Student: Our target is a BAH domain-containing protein from Streptophytina: MLYACGGVAVGDCVLMRPAESEKPPYVARVEKIEADHRNNVRVRVRWYYRPEESIGGRRQFHGAKELFLSDHYDVQSAHTIEGKCTVHSFKNYTKLENVGAEDYFCRFEYKAATGGFTPDRVAVYCKCEMPYNPDDLMVQCEGCKDWQVISAVLSCSAPLCCYSDDYKPLATLV

The starting design is a 63-residue minibinder: QSEVERLAERLKPFAVGRVLRNTLRRLMGMSEDEIDELFARSSKDEIIRIIAEAYLARRAARQ

How does it sit?

Tutor: The structures and binding outcomes here are all predictions, with no measured affinities behind them. The binder's first helix lays Leu11 against the target's Leu137, Val139 and Ile150, while its Arg6 and Arg10 pair with Glu142. A loop and the second helix follow the target from Tyr93 to Val99 and from Pro134 to Leu137, with binder Arg18 bridging both stretches. The fourth helix rests against the target's Ile150, Val153 and Leu154.

Student: What is N22R, in the second helix, likely to do to binding?

Tutor: Likely diminish it. Binder Asn22 packs on the target's Asp135 and hydrogen-bonds to its backbone. Arginine keeps this and adds a salt bridge to Asp136, but binder Arg26 loses its own bridge to that aspartate, Arg18 loses its bond to the target's Thr94, and Leu27 leaves the target's Ser151. The new charge pair may merely displace an existing one.

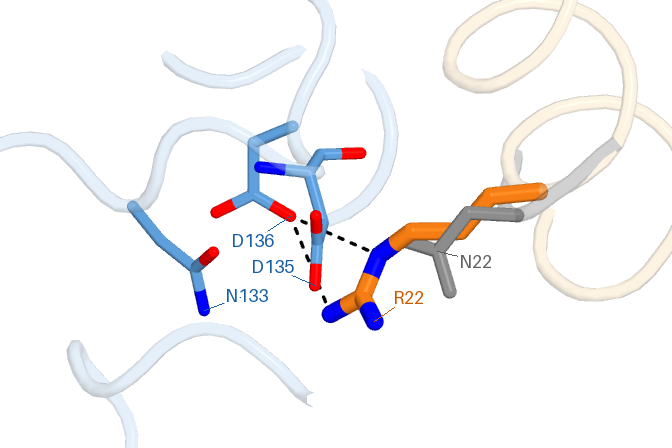
N22R beside the target's Asn133, Asp135 and Asp136, with the old side chain gray, the new one orange and target residues blue. Only one of the repeated predictions is pictured each time, with dashes for its possible hydrogen bonds; the text goes by what most predictions agree on, which may be fewer bonds.

Student: Say we put L11V, V19L and L20D into the starting design. Gain, loss or no real change?

Tutor: A large predicted loss, with no reliable pose. Binder Leu11 originally meets a hydrophobic patch, Val19 rests on the target's Leu137, and Leu20 grazes it. Shortening the first, enlarging the second and charging the third could each disturb that packing, but their effects can't be separated.

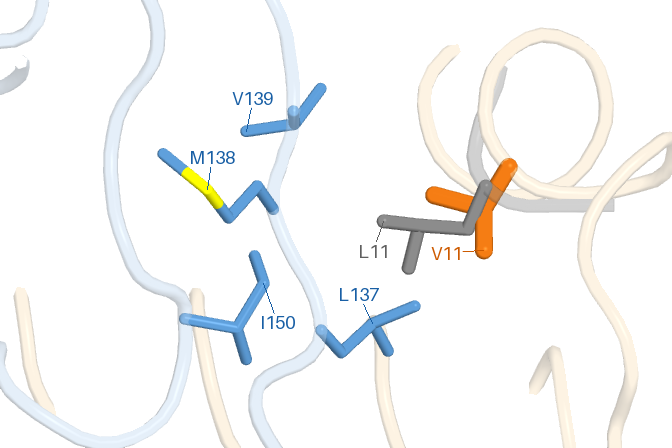
L11V, laid onto the earlier design's pose, with the target's Leu137, Met138, Val139 and Ile150.

Student: Is a candidate with L11W, A15I and V19N worth pursuing?

Tutor: No, it is predicted to bind far worse, and its placement is uncertain. All three binder positions, including Ala15 in the loop, lie by the target's Leu137. Tryptophan and isoleucine may crowd that spot, while asparagine brings a polar group to a greasy surface.

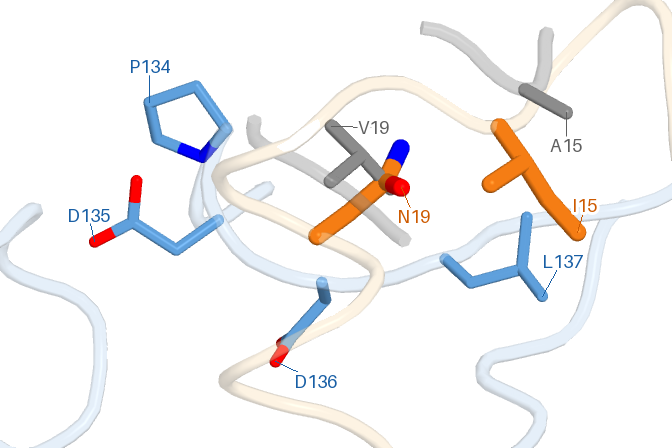
V19N and A15I near the target's Pro134, Asp135, Asp136 and Leu137.

Student: Following R6K, R10K and Y55R, how does the binder compare with the incumbent, our best design so far?

Tutor: It is expected to bind worse, and no dependable pose emerges. Lysine keeps the charge that the first helix offers the target's Glu142, but has fewer ways to hydrogen-bond than arginine. In the fourth helix, Y55R replaces a ring packed on the target's Ile150 and Val153 with a charged chain. Either could matter.

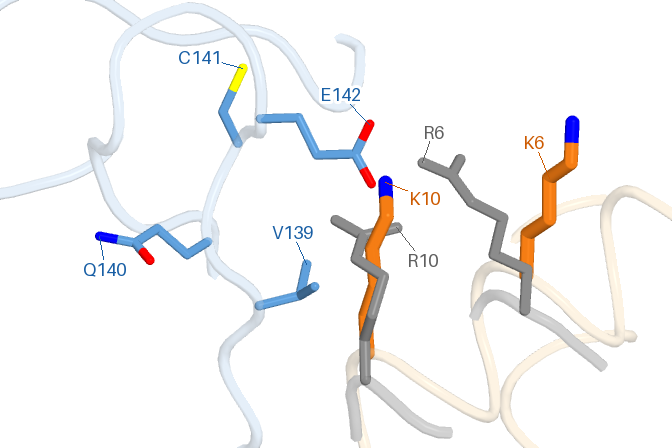
R10K and R6K with the target's Val139, Gln140, Cys141 and Glu142.

Student: Does G17H, at the start of the second helix, hurt or help?

Tutor: Neither, by prediction. Binder Gly17 holds the target's Glu97 through backbone hydrogen bonds. Histidine gives up the backbone-to-backbone bond but adds side-chain bonding and packing with that glutamate, apparently an even trade. The starting design remains the incumbent.

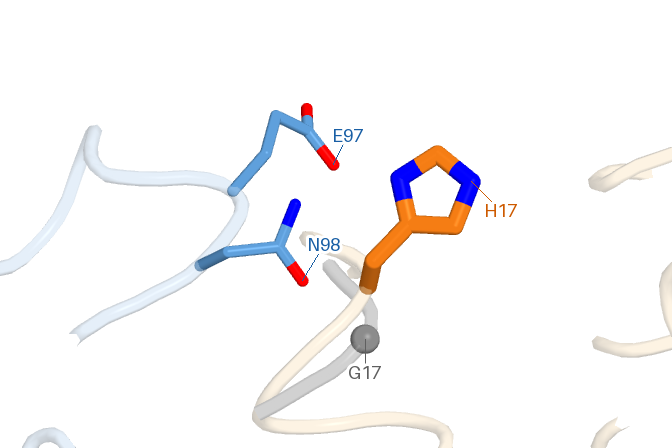
G17H beside the target's Glu97 and Asn98.

Student: What is V19T alone likely to do?

Tutor: Likely weaken binding. Threonine is about valine's size but swaps a methyl for a hydroxyl, which may suit the target's Leu137 less well in this setting. Without a trustworthy pose, that remains a guess.

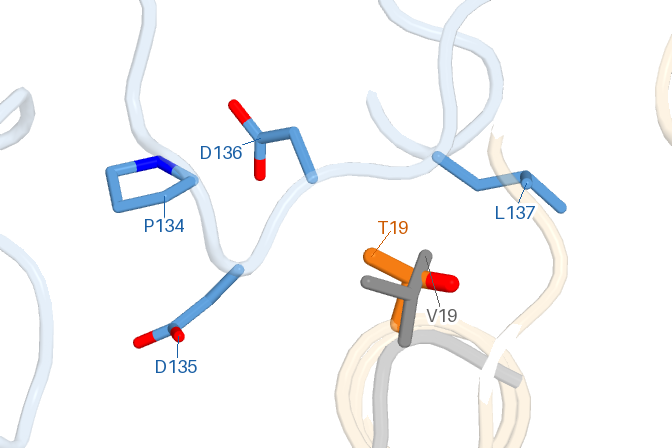
V19T with the target's Pro134, Asp135, Asp136 and Leu137.

Student: Suppose we make L11Q. Gain, loss or no real change?

Tutor: A predicted loss, again without a settled pose. Glutamine would put a polar amide where the binder's leucine meets the target's Leu137, Val139 and Ile150. Together with the valine and tryptophan candidates, this suggests the patch prefers a medium-sized hydrophobic side chain.

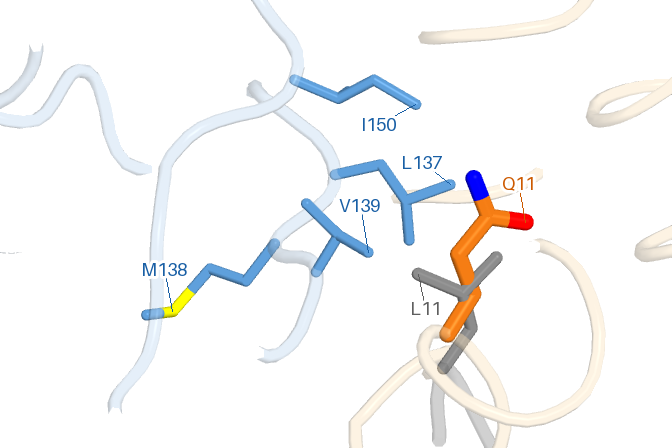
L11Q with the target's Leu137, Met138, Val139 and Ile150.

Student: Is V16R, in the binder's loop, worth pursuing?

Tutor: Yes, it is predicted to bind better. Valine simply packs on the target's Leu96 and Glu97. Arginine keeps that, extends along Lys95, and hydrogen-bonds to the backbone of Thr94 and Lys95. Carbonyls at the end of that target helix are natural partners for a positive group, which probably explains the gain. This becomes the incumbent.

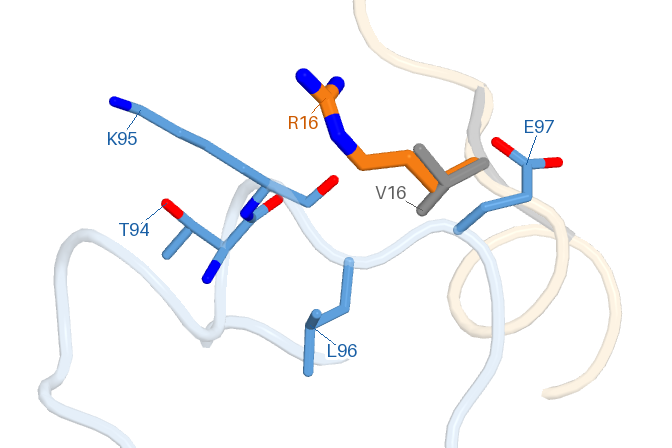
V16R against the target's Thr94, Lys95, Leu96 and Glu97.

Student: With V19T, R58A and R59H added, how does it compare with that incumbent?

Tutor: The modelled binding is comparable. Binder Thr19 adds the target's Asp136 to valine's contacts with Asp135 and Leu137. In the fourth helix, Ala58 and His59 touch the same target residues as the arginines did, including Val153. Meanwhile, binder Arg16 loses its bond to the target's Thr94, and Gly17 loses one to Glu97. Gains and losses may cancel, and these changes aren't kept.

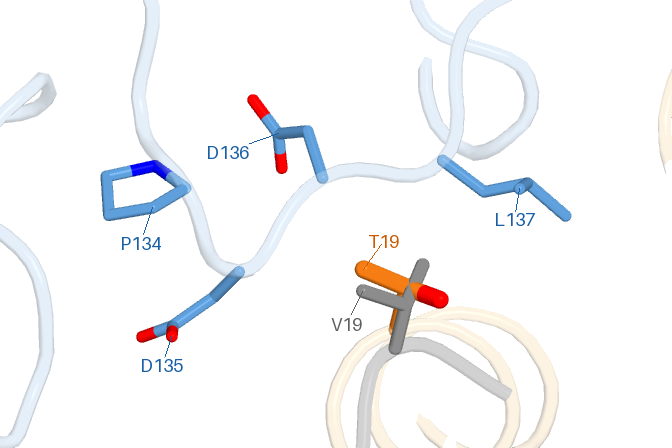
V19T near the target's Pro134, Asp135, Asp136 and Leu137.

Student: Do F14M, V19T and N22R together hurt or help?

Tutor: They are predicted to help, and all three carry forward. In the first helix, Phe14 packs on the target's Trp147, while flexible methionine also reaches Tyr132 and Met138. Binder Thr19 again picks up Asp136, and Arg22 trades asparagine's backbone bond for a salt bridge to Asp136, which Arg26 gives up. V19T and N22R each fared worse alone in the starting design, so context seems to matter, but we can't assign the gain to methionine.

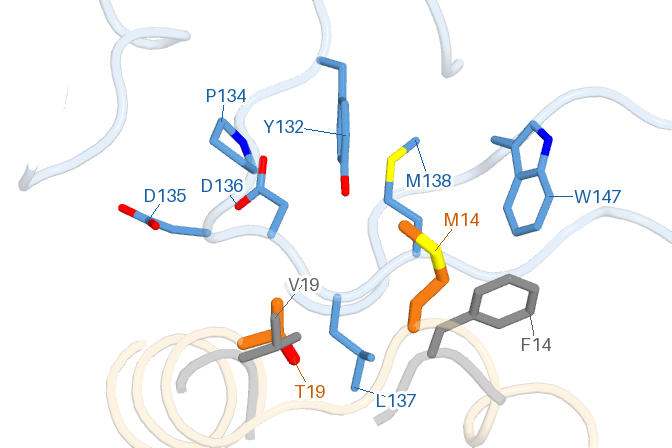
V19T and F14M with the target's Tyr132, Pro134 to Met138, and Trp147.

Student: What are R22Q, R26P and R59Q likely to do?

Tutor: Likely diminish binding. Binder Gln22 still touches the target's Asp135 but loses the salt bridge to Asp136. Pro26 only brushes Ser151, where arginine packed, and proline may strain the second helix. Position 59 has little contact either way. The lost charge pair and the proline are both plausible causes.

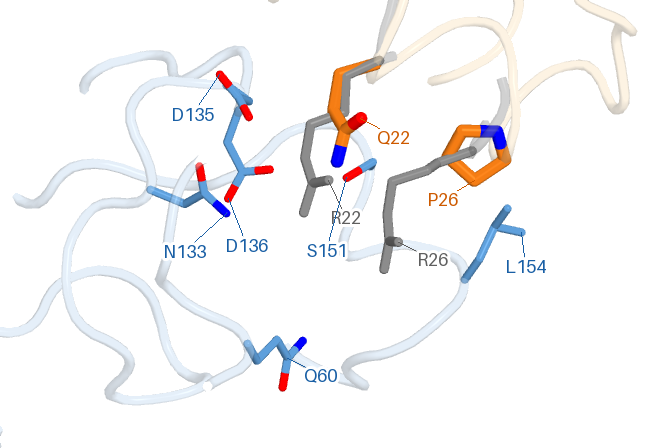
R22Q and R26P with the target's Gln60, Asn133, Asp135, Asp136, Ser151 and Leu154.

Student: Say we introduce R10Y, R16D and L20M. Gain, loss or no real change?

Tutor: A large computed loss, leaving no credible pose. The change at 10 removes an arginine bonded to the backbone of the target's Gln140. Aspartate at 16 can't donate arginine's bond to the Lys95 backbone, and may be repelled by Glu97. Binder Leu20 hardly meets the target, so its role is harder to judge.

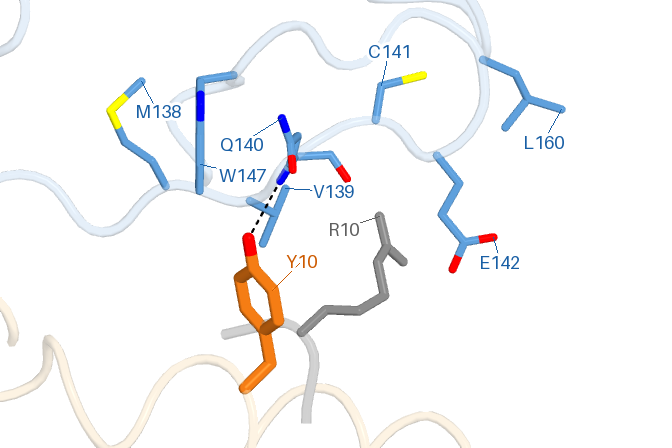
R10Y with the target's Met138 to Glu142, Trp147 and Leu160.

Student: Is the candidate with E3L, R16T and D45T worth pursuing?

Tutor: No, its predicted binding is far worse. Binder positions 3 and 45, in the first and fourth helices, make no lasting target contact before or after. Thr16 still packs on the target's Glu97 but loses the backbone bond to Lys95, and binder Arg18 lets go of Thr94. That points toward position 16, though the other changes could affect the binder's fold.

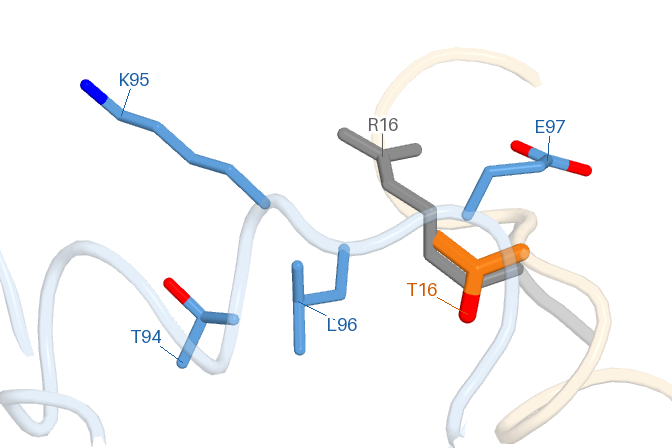
R16T beside the target's Thr94, Lys95, Leu96 and Glu97.

Student: Following G17H, R58A and R59H, how does the binder compare with the incumbent?

Tutor: It is expected to bind better, and becomes the new incumbent. Binder His17 keeps glycine's backbone bond to the target's Glu97. Ala58 and His59 both pack on Val153, where the arginines in this incumbent made little contact. Binder Arg62 gains a bond to that valine's backbone, and Arg26 one to Ser151. Shorter side chains may let the fourth helix settle better, although all three changes appeared earlier without a gain, and none is isolated here.

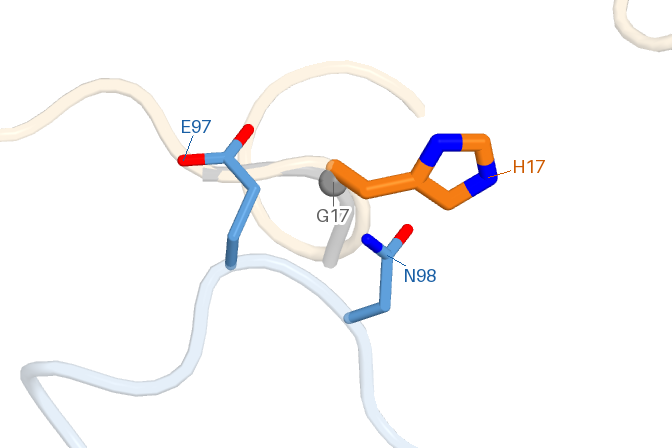
G17H with the target's Glu97 and Asn98.

Student: Do the reversions R16V, T19V and H59R hurt or help?

Tutor: They hurt greatly, by prediction. Binder Val16 keeps the packing but loses the backbone bonds to the target's Thr94 and Lys95. Val19 loses touch with Asp136, and Arg59 shifts from Val153 to Leu160. The result fits the earlier benefit of Arg16, though all three may contribute.

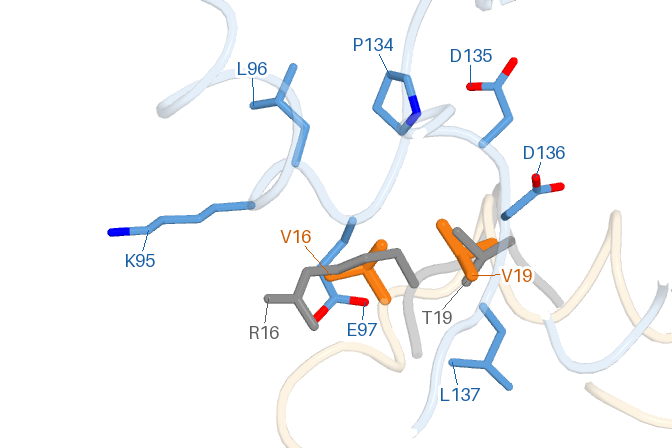
R16V and T19V with the target's Lys95 to Glu97 and Pro134 to Leu137.

Student: What is R10Y by itself likely to do?

Tutor: Likely diminish binding sharply. The binder's tyrosine still packs on the target's Val139 and Glu142, and even hydrogen-bonds to Glu142. It lacks arginine's bond to the Gln140 backbone and its positive charge beside the glutamate, so packing alone appears insufficient.

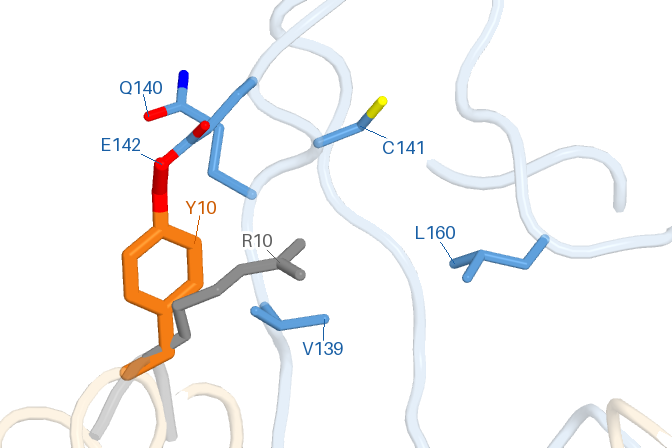
R10Y against the target's Val139, Gln140, Cys141, Glu142 and Leu160.

Student: Suppose we make R10T. Gain, loss or no real change?

Tutor: A large predicted loss. The binder's short threonine only skims the target's Val139, losing both Gln140 and Glu142. New packing by binder Leu7 and Leu27 doesn't compensate. Position 10 seems to need arginine's reach and hydrogen bonding together.

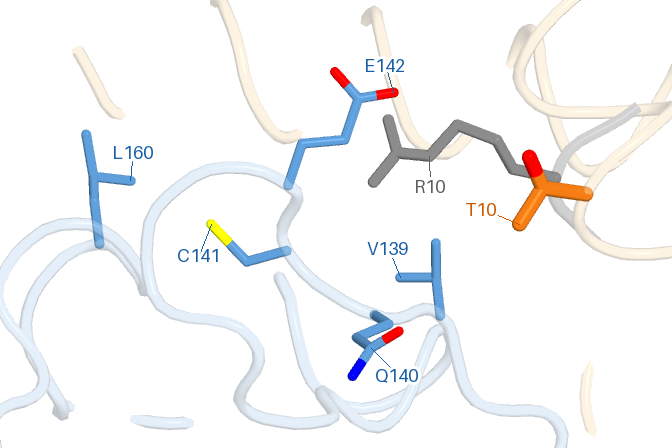
R10T with the target's Val139, Gln140, Cys141, Glu142 and Leu160.

Student: Is R62A, near the end of the fourth helix, worth pursuing?

Tutor: Not for binding, which is predicted to stay about the same. Binder Arg62 packs on the target's Val153 and bonds to its backbone, while alanine makes no steady contact. Such an exposed terminal contact may be worth little. The incumbent stays.

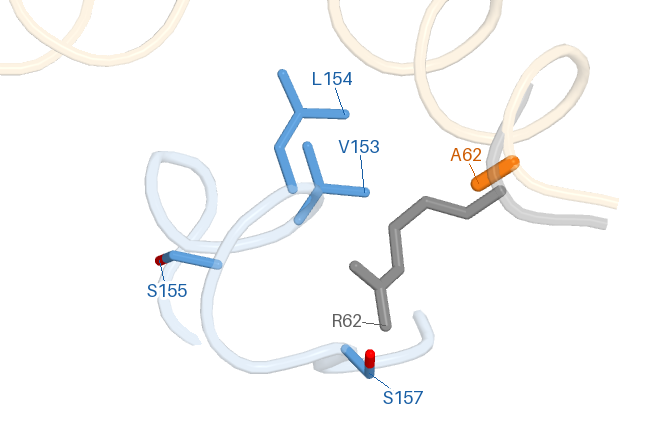
R62A near the target's Val153, Leu154, Ser155 and Ser157.

Student: Which design comes out best overall?

Tutor: The one carrying F14M, V16R, G17H, V19T, N22R, R58A and R59H, with a confidently modelled interface and far better predicted binding than the start: QSEVERLAERLKPMARHRTLRRTLRRLMGMSEDEIDELFARSSKDEIIRIIAEAYLAAHAARQ

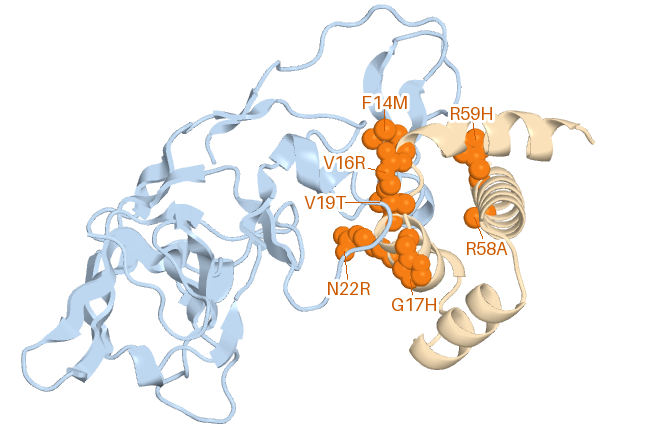
The whole final complex, with the target pale blue, the binder pale orange and side chains that differ from the start as orange spheres.

Student: So what does this target want from a binder?

Tutor: The predictions favor arginine at binder positions 10 and 16, reaching the target's backbone at Gln140 and at Thr94 and Lys95. They favor leucine at 11 on the patch of Leu137, Val139 and Ile150. Binder Arg18, Lys44 and Tyr55 persist at the interface, meeting Asp135, Glu97 and Ile150 respectively, though none is tested alone.

Other preferences appear only in combination: Met14 on the target's Trp147, Thr19 and Arg22 by Asp135 and Asp136, His17 at Glu97, and the shorter Ala58 and His59 on Val153. Binder Arg62 looks dispensable.

The predictions argue against replacing Arg10 or Arg16, making position 11 polar, and probably crowding the target's Leu137 or putting proline in the second helix. They also warn against counting on a new salt bridge when it only takes a neighbor's partner.